A nanobody against an Asp23/Gls24 family envelope stress response protein

The most distinctive residue of this site is a lysine at the end of a short, largely greasy strand, a positive charge beside a patch of aliphatic and aromatic side chains. The target is an Asp23/Gls24 family envelope stress response protein from Syntrophomonadaceae, and the chain shown may be one domain of it. The binder is a nanobody, numbered sequentially along its chain. Every structure here, and every rise, fall or standstill in ranking, is a computed estimate and not a measurement.

Target sequence: MHKITDTEIGIIQVSKEVIQTIAGLAAVDCYGLVGMVSQDLQTGISSILGRENVRKGVDVHYTEQGFVIDLYVMMGYGIKIKEVASSVIQKVTYVLRHTAGIPVAAVNVNVKGVKVPGNR

Starting nanobody: QVQLQESGGGLVQPGGSLRLSCAASGRTDGILATSWFRQAPGKEREFVATAGVRTGRTFYADSVQGRFTVSRDNAKNTVYLQMNSLKPEDTAVYYCAILISAGDDVWYYYWGQGTQVTVSS

Predicted starting complex, target first:
């Protein structure tokens, strides 16, 4: 005897990748960020991600307090890091809550570097 | 697997109150949060409120902050949305949605059928 799957009137899969993409896109729209970064584990060198890969600069895990979002970013030269980080935290928290109803517990901004002027 | 039953919608005059209920049954293990969304005709579905299951934390859309209160009865797997000081712009179908963990890195929203709230003179 096999059961017919219960009818659900709408299932939306919310994968880790979806959360990472939403958070990454919200973050890169913030003033003061050069972009999301990934780090080569063997060299420790950080690489700036294109918009299509921003999710790779975001870690997501669930805790008893809700979702914790870890962002890895490169800051622009001459910016106020604490003010930019606070703005990023607020923006990413807002977007995740209001786009997908995600119960965000914390957004952490990990600054991996600052863009040097004239570097191309 | 999970069945949702919204109730409590109806017609109310501006300034009035309604209380919506969302009862979940079936496989309710792994529920992380229960949320309310709403959709008015011709508009996109918008977030209203979330109640976290284990944290007890709540989050509200700016448009309803201070007027709506979400609460949860964990024993009944039921979430309530108390809507006070209702305005015509609150007119919409209100959907209950339950976020459930299905394993590492996979989460699902299950959506109810919705309940109509109409605020008019």
């Amino acid at each position: 005897m096999h059961k017919i799957t219960d009818t659900e009137i709408g299932i939306i899969q919310v994968s880790k990748e979806v959360i990472q993409t939403i958070a990454g896109l919200a973050a890169v729209d913030c003033y003061g960020l050069v972009g999301m970064v990934s780090q080569d584990l063997q060299t420790g060198i950080s690489s700036i991600l294109g918009r299509e890969n921003v999710r790779k600069g975001v870690d997501v895990h669930y805790t008893e307090q809700g979702f914790v979002i870890d962002l890895y970013v490169m800051m622009g030269y001459g910016i106020k890091i604490k003010e930019v980080a606070s703005s990023v935290i607020q923006k990413v928290t807002y977007v995740l809550r209001h786009t997908a109803g995600i119960p965000v517990a914390a957004v952490n901004v990990n600054v991996k570097g600052v863009k040097v002027p004239g570097n191309r | 697997q999970v069945q949702l039953q919204e109730s409590g919608g109806g017609l109310v005059q501006p300034g009035g109150s309604l209380r919506l209920s969302c009862a979940a049954s079936g496989r309710t293990d792994g529920i992380l949060a229960t949320s309310w969304f709403r959709q008015a005709p011709g508009k996109e579905r918008e977030f209203v409120a979330t109640a976290g299951v284990r944290t007890g934390r709540t989050f509200y859309a700016d448009s309803v902050q201070g007027r709506f209160t979400v609460s949860r009865d964990n024993a009944k797997n039921t979430v309530y949305l108390q809507m006070n000081s209702l305005k015509p712009e609150d007119t919409a179908v209100y959907y209950c949605a339950i976020l459930i963990s299905a394993g590492d890195d996979v989460w699902y929203y299950y959506w109810g059928q919705g309940t109509q709230v109409t605020v008019s003179s």

That lysine is the target's K16, and the strand before it runs I11 to S15. In the starting model the binder's CDR3 lies along this strand. W107 covers V14, S15, K16, I19 and F67, while D105 forms a salt bridge with K16. Backbone hydrogen bonds tie D105, W107, Y109 and W111 to the target. L32 in CDR1 and L99 in CDR3 rest on the target's F67, and CDR2 reaches toward Q65, R97 and P103. Each mutant below is compared with the incumbent, the design that currently ranks highest; the starting nanobody is the first to hold that place.

1. The first mutant combines L32M in CDR1 with R54I and F59Y in CDR2. In the incumbent, L32 sits against the target's Y62 and F67, R54 only grazes E64, and F59 lies on R97 and P103. The mutant ranks far worse, and the incumbent stays. The model finds no reliable placement for it, so no new contacts can be read. F59Y adds a polar hydroxyl beside P103, which may be unwelcome, but the three edits are not separated.

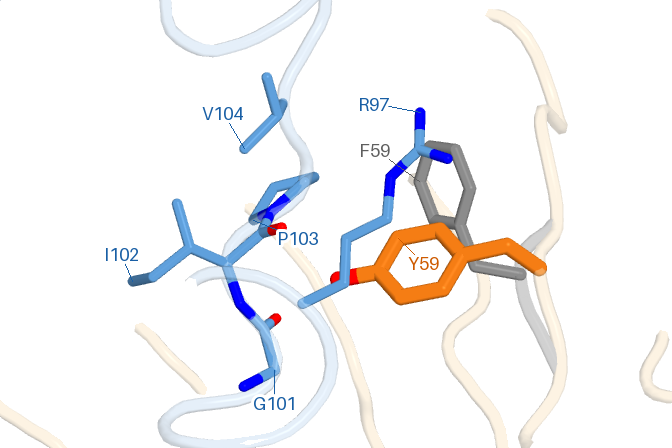
F59Y near the target's R97 and P103, laid onto the incumbent's pose, with the old side chain gray, the new one orange and the target's residues blue. Throughout, dashed lines are the polar contacts of just the one model drawn; the text follows the consensus of the predictions, so the two can differ.

2. This mutant carries F59L in CDR2 with Y108D and Y109I in CDR3. F59 lies on the target's R97 and P103; Y108 covers I11 and Q13; Y109 pairs its backbone with I12, rests on V14 and A100, and hydrogen-bonds through its side chain to the backbone of A100 and G101. Predicted affinity increases by a large margin, and all three edits carry forward. The pose shifts. L59 now touches P103 and A105, D108 keeps I11 and hydrogen-bonds to Q13, and I109 retains only its backbone pairing. R45 gains a bond to the backbone of H98. A polar D108 probably suits polar Q13, though the gain belongs to the set.

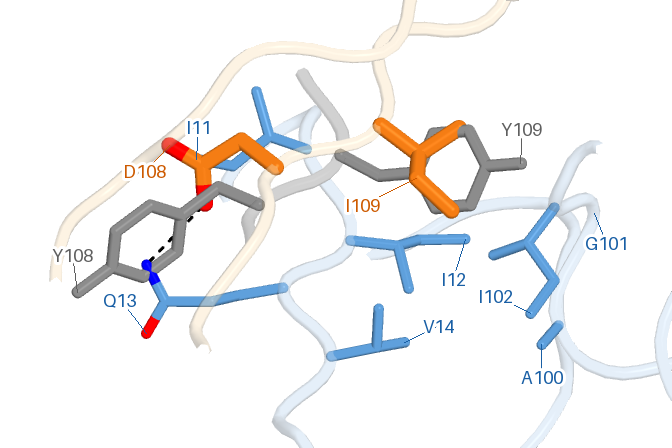
Y109I and Y108D beside the target's I11, I12, Q13 and A100.

3. T55S in CDR2 is joined by L99M and D105Y in CDR3. In the new incumbent T55 touches the target's E64, L99 fills the space by Y62, F67 and P103, and D105 pairs its backbone with K16 while resting against it. The modelled interaction gets far weaker, so the incumbent holds. With no trustworthy pose, the replacements' contacts are unknown. D105Y removes a negative charge next to K16, a likely part of the loss.

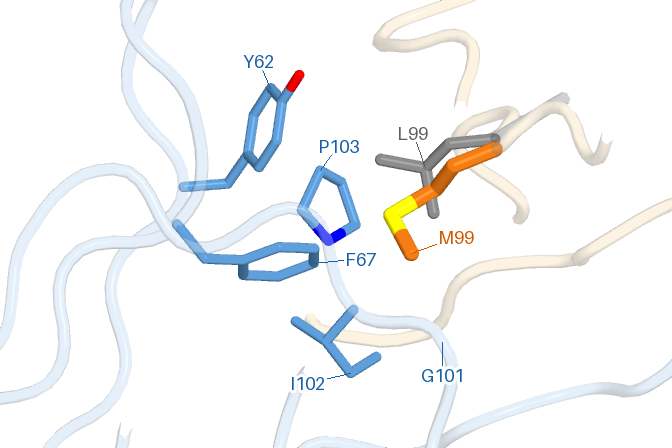
L99M near the target's Y62, F67 and P103.

4. The next mutant is L32V+W107I. L32 rests on the target's Y62, and W107, deep in CDR3, covers V14, S15, K16, I19 and F67 while its backbone pairs with V14. Against the incumbent, which remains in place, this mutant ranks far worse. The prediction gives no dependable position for either new side chain. Isoleucine is smaller than tryptophan and not aromatic, so it probably covers this broad patch poorly; L32V may contribute too.

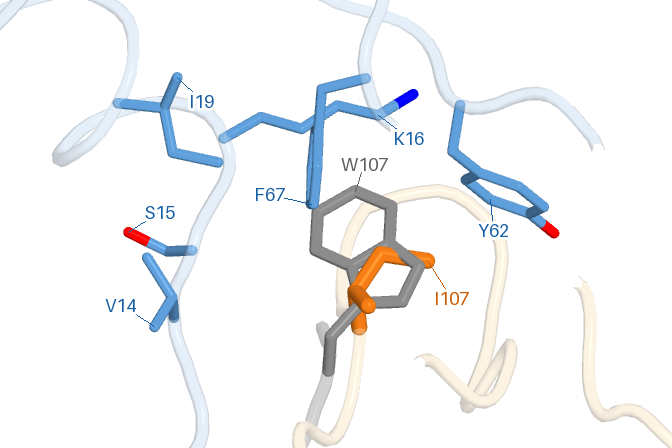
W107I at the target's V14, K16, I19 and F67.

5. Here all the edits fall in CDR3: D105N+D108W+Y110F. D105 sits on the target's K16, D108 touches I11 and hydrogen-bonds to Q13, and Y110 lies on I11. Predicted affinity decreases, and the incumbent is kept. Yet the contacts barely change: N105 still pairs with and touches K16, W108 keeps its bond to Q13 and adds packing there, and F110 stays on I11. The contact list alone does not explain the drop. Losing the negative charge beside K16 is one plausible reason.

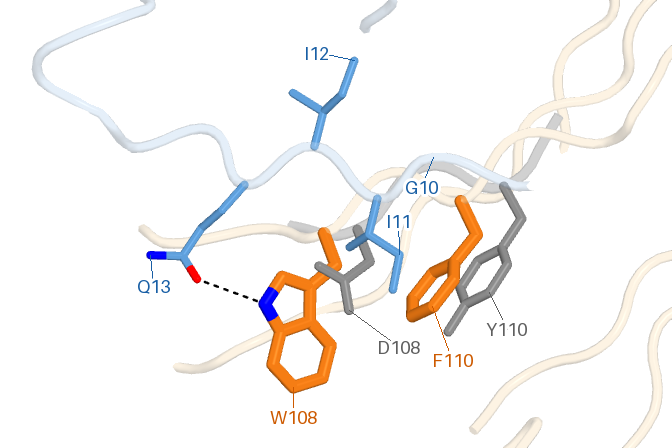
D108W and Y110F along the target's I11 and Q13.

6. T55A in CDR2 is paired with V106P in CDR3. T55 touches the target's E64, and V106 lies over Q13 and S15, between two residues whose backbones bond to the target. The mutant falls far below the incumbent, which stays, as its modelled interaction gets much weaker. No pose is firm enough to show new contacts. Proline is rigid and has no backbone NH, so it may disturb this stretch of CDR3, although T55A also removes a hydroxyl.

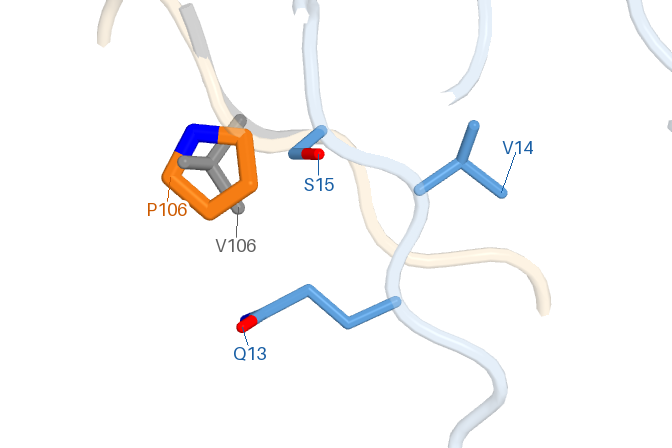
V106P beside the target's Q13 and S15.

7. One edit in each CDR makes up this mutant: L32I, T50V and L99G. L32 touches the target's Y62, T50 touches P103, and L99 covers Y62, F67 and P103. Predicted affinity decreases sharply, leaving the incumbent unchanged. The mutant's placement is too uncertain to describe. Glycine has no side chain to fill the space L99 occupies between aromatic and proline surfaces, which likely matters, but the other edits cannot be excluded.

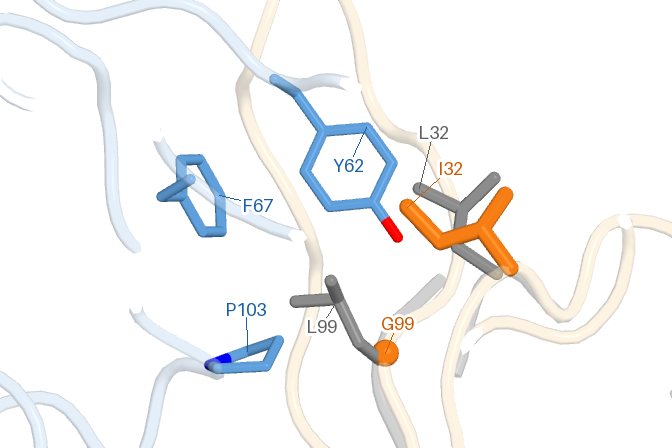
L99G and L32I near the target's Y62, F67 and P103, laid onto the incumbent's pose.

8. R57Q and L59V, both in CDR2, come with W107Y in CDR3. R57 lies on the target's Q65, L59 on P103 and A105, and W107 on the strand end, I19 and F67. This combination ranks far worse, so nothing carries forward. Its pose is again unreliable, and the new contacts stay unknown. Tyrosine keeps an aromatic ring but is smaller than tryptophan, so it may leave part of the patch uncovered.

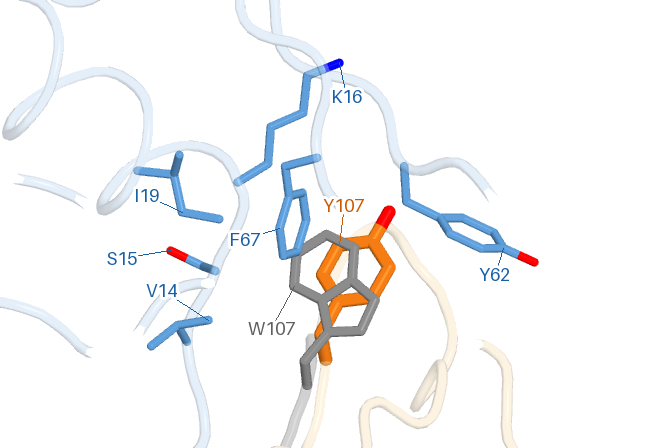
W107Y by the target's V14, K16, I19 and F67.

9. The same three positions take R57L+L59F+W107Y, from the same starting contacts with Q65, with P103 and A105, and with the patch under W107. The mutant ranks worse, and the incumbent stands. This time a pose can be read, and it shifts. L57 leaves Q65 for P103, F59 touches R97 and P103, and Y107 keeps its backbone pairing with V14 and its hold on I19 and F67 but loses the packing on V14, S15 and K16. That smaller footprint fits tyrosine's smaller size and may account for some of the decline.

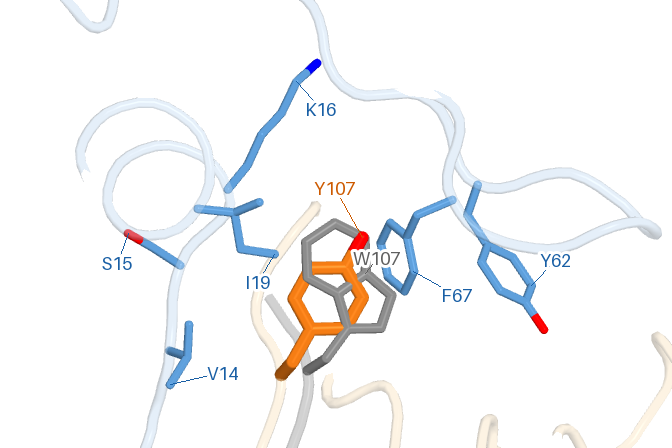
W107Y and the target's V14, S15, K16, I19 and F67.

10. This mutant holds A33I in CDR1, T55G in CDR2 and I109Y in CDR3. A33 only brushes the target's Y62 and P103, T55 touches E64, and I109 pairs its backbone with I12. The modelled interaction gets weaker, and the incumbent remains. Several contacts grow all the same: I33 covers Y62, G66 and P103, while Y109 reaches I12, G101 and P103 and hydrogen-bonds to the backbone of G101. G55 hardly meets E64, since glycine has no side chain to offer. That may cost something, but the contacts as a whole do not explain the result.

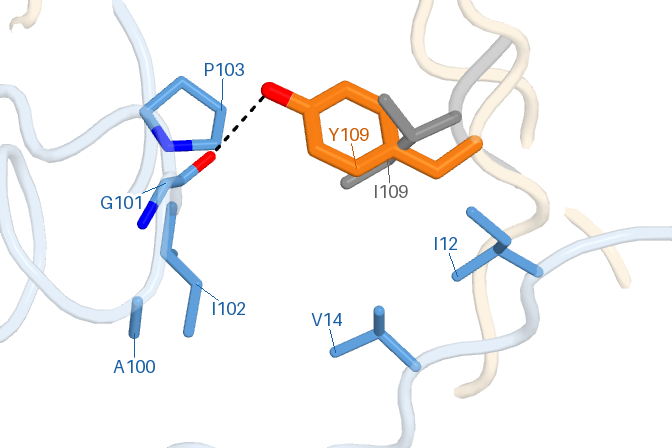
I109Y near the target's I12, G101 and P103.

11. L32F in CDR1, R57Q in CDR2 and I109L in CDR3 come together. L32 rests on the target's Y62, R57 on Q65, and I109 holds I12 through its backbone. The mutant ranks below the incumbent, which is retained. F32 spreads over Y62, T63, G66, F67 and P103; Q57 stays on Q65; L109 keeps the backbone pairing and adds side-chain contact with I12. R45 loses its bond to the backbone of H98. More contact accompanies a worse rank here, and the contacts give no clear reason.

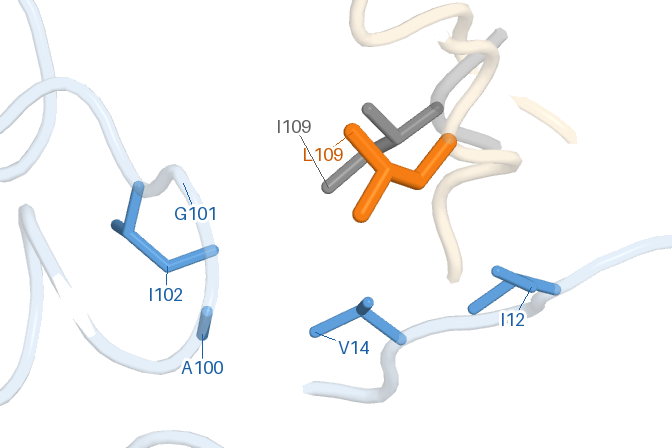
I109L beside the target's I12, V14 and A100.

12. Two CDR3 edits, L99M and W107D, form the next mutant. L99 covers the target's Y62, F67 and P103, and W107 covers V14, S15, K16, I19 and F67. Predicted affinity decreases greatly, so the incumbent keeps its place. No credible pose emerges. Aspartate is small and charged, a poor match for the greasy surface of V14, I19 and F67, and this probably hurts; L99M remains a possible contributor.

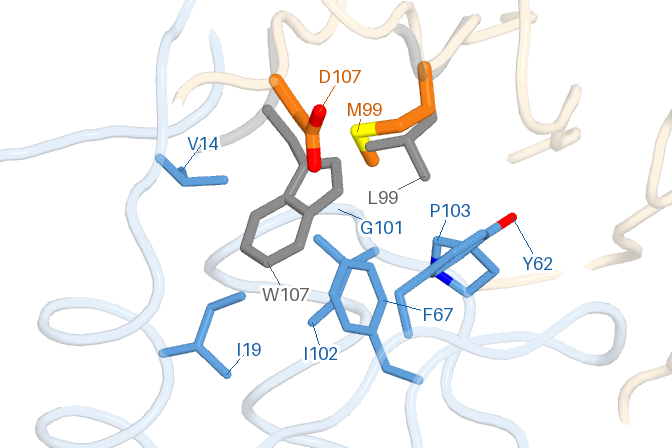
W107D and L99M near the target's V14, I19, Y62 and F67, laid onto the incumbent's pose.

13. CDR3 takes L99V+D105G+D108S. L99 covers the target's Y62, F67 and P103, D105 pairs with and rests on K16, and D108 touches I11 and bonds to Q13. The mutant ranks worse, and no edit is kept. V99 holds all three neighbors and gains a bond from its backbone to Y62. G105 keeps only the backbone pairing with K16, and S108 keeps Q13 but leaves I11. As with D105N, the negative charge beside K16 is gone, which may help explain the fall.

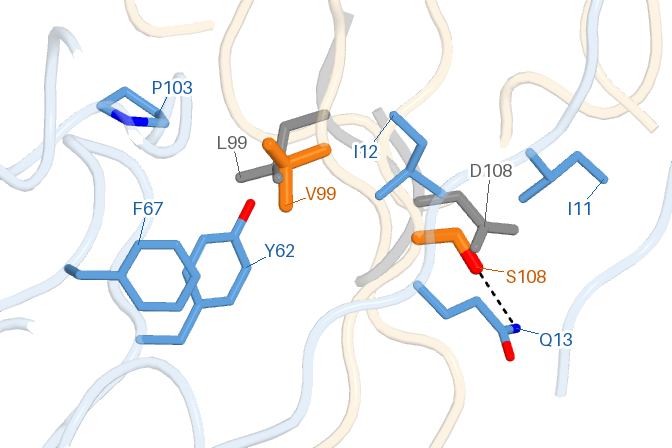
L99V and D108S near the target's I11, Q13, Y62 and F67.

14. G52V and R54E in CDR2 are combined with G103S in CDR3. None of the three old residues has a steady contact with the target. The mutant ranks better, and all three edits enter the new incumbent. V52 now rests on the target's Q65, and E54 lies against E64 despite the like charges. L32 gains a bond from its backbone to Y62, T55 gains one from its side chain to the backbone of E64, and S103 still touches nothing. Valine offers surface where glycine has none, a plausible help, but the edits are not tested apart.

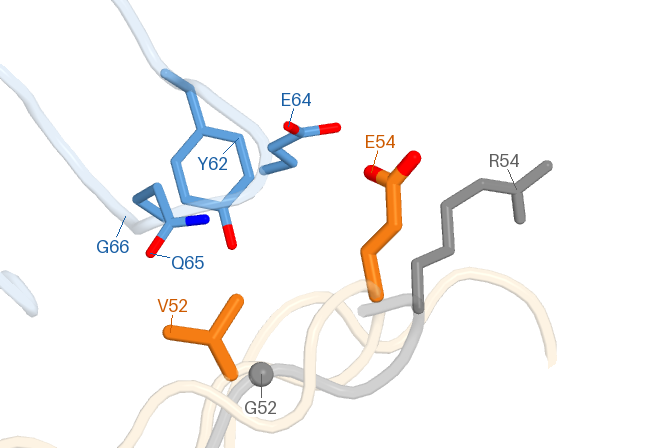
G52V and R54E near the target's E64 and Q65.

15. T55P in CDR2 joins L99T and Y110W in CDR3. T55 touches the target's E64 and bonds to its backbone, L99 covers Y62, F67 and P103, and Y110 lies on I11. The modelled interaction gets weaker than the incumbent's, so the incumbent stays. P55 still touches E64 but loses the hydrogen bond, T99 scarcely reaches F67 and P103, and W110 remains on I11. Threonine is smaller and more polar than leucine, so it likely suits the aromatic patch less well.

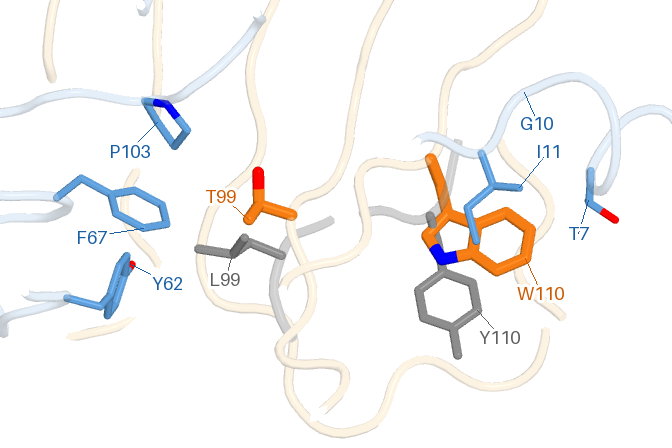
L99T and Y110W near the target's I11, Y62, F67 and P103.

16. A33G in CDR1 accompanies E54W and T55Y in CDR2. A33 touches the target's P103, E54 lies close to E64, and T55 rests on E64 and bonds to its backbone. Predicted affinity decreases by a large margin; the incumbent is untouched. G33 only grazes Y62, W54 spreads over Y62, T63 and E64, and Y55 covers E64 without the hydrogen bond. The larger tyrosine may fit less neatly than threonine, though the extra contacts made by W54 show that contact alone does not settle the matter.

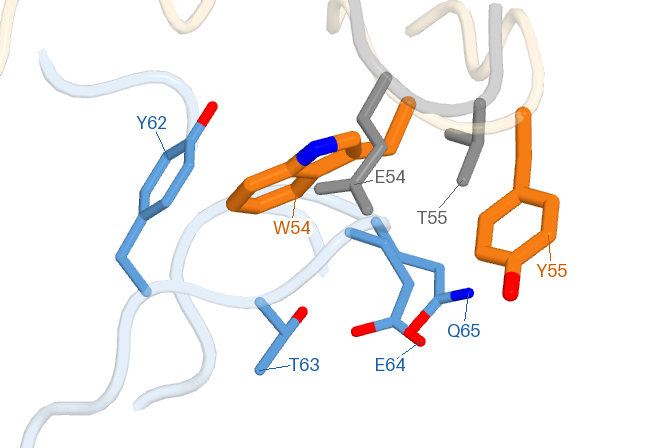
E54W and T55Y near the target's Y62, T63 and E64.

17. T55S in CDR2 is matched with Y110L in CDR3. T55 rests on the target's E64 and bonds to its backbone; Y110 lies on I11. The mutant ranks better than the incumbent and replaces it, with both edits retained. S55 keeps the side-chain bond to the backbone of E64, adds a backbone pairing with E64, and extends its contact to Q65. L110 stays on I11. Serine keeps the hydroxyl in a smaller side chain, which may allow the closer fit, but the share due to Y110L is unknown.

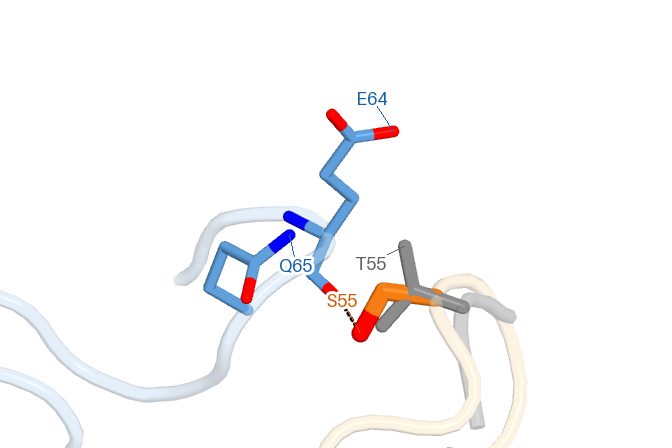
T55S beside the target's E64 and Q65.

18. E54L, R57Y and L59G all lie in CDR2. E54 rests near the target's E64, R57 touches and hydrogen-bonds to Q65, and L59 only skims R97, P103 and V104. The mutant ranks far worse, and the incumbent stays. L54 hardly meets E64, Y57 touches Q65 but bonds to R97 instead, and G59 reaches nothing. Elsewhere L32 loses its backbone bond to Y62, and L99 drops its contact with Y62. Glycine's missing side chain may matter, but L59 contributes little direct contact, so the size of the drop is not fully explained.

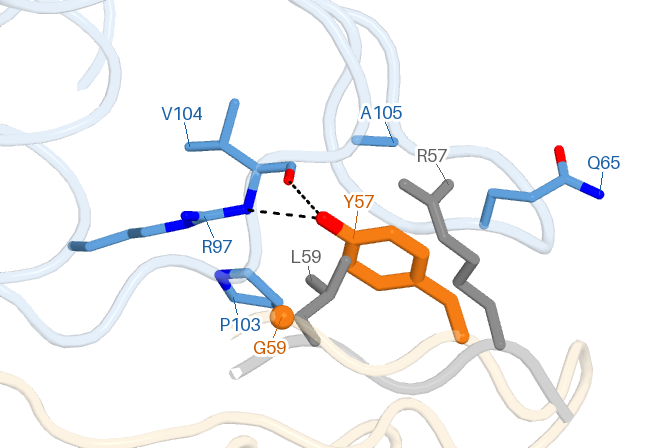
R57Y and L59G near the target's Q65, R97 and P103.

The highest-ranked design overall is the mutant with T55S+Y110L. Relative to the starting nanobody it carries G52V, R54E, T55S, F59L, G103S, Y108D, Y109I and Y110L, and it ranks far better.

Final nanobody: QVQLQESGGGLVQPGGSLRLSCAASGRTDGILATSWFRQAPGKEREFVATAVVESGRTLYADSVQGRFTVSRDNAKNTVYLQMNSLKPEDTAVYYCAILISASDDVWDILWGQGTQVTVSS

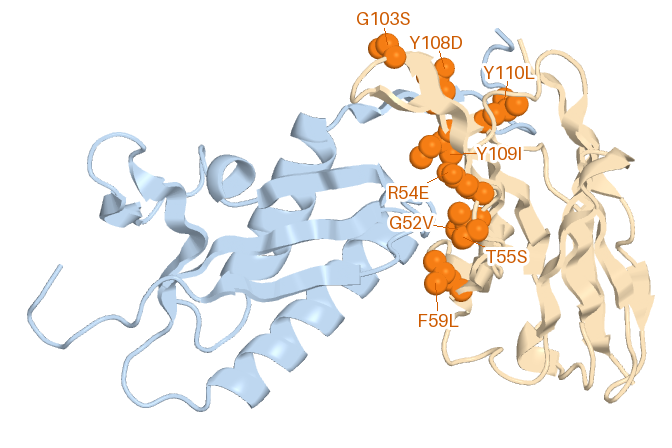
The whole final complex, target pale blue and nanobody pale orange, with the side chains that differ from the start shown as orange spheres.

What the predictions favor is a CDR3 laid along the target's I11 to K16, with backbone pairing to I12, V14 and K16. Position 107 wants a large aromatic side chain: tryptophan covers S15, K16, I19, Y62 and F67 in the final model, and every mutant with isoleucine, tyrosine or aspartate there ranks lower. Position 99 favors leucine against Y62, F67 and P103; methionine, glycine, valine and threonine all appear in losing mutants, always with other edits.

At 105, a negative charge beside K16 looks worth keeping, since the mutants with asparagine, glycine or tyrosine all fall. At 108, aspartate serves Q13 and I11 in the final model. Serine keeps the Q13 bond yet sits in a losing set, so the bond is not enough by itself. Small aliphatic side chains serve at 109 and 110, by I12 and I11, but leucine at 109 comes with a loss, and neither position is tested alone. Proline at 106 is best avoided.

In CDR2, position 55 favors a small hydroxyl side chain that bonds to the backbone of E64. Serine ranks well with Y110L but poorly with L99M and D105Y, so its company matters. Valine at 52 and arginine at 57 both meet Q65, and the arginine is safest left alone. Glutamate at 54 is tolerated near E64, while isoleucine, tryptophan and leucine there accompany large losses. Leucine at 59 and at 32 is the favored choice, though neither is isolated. Above all, added bulk and longer contact lists do not reliably raise the rank here; matching size, charge and polarity to each neighbor is the better guide.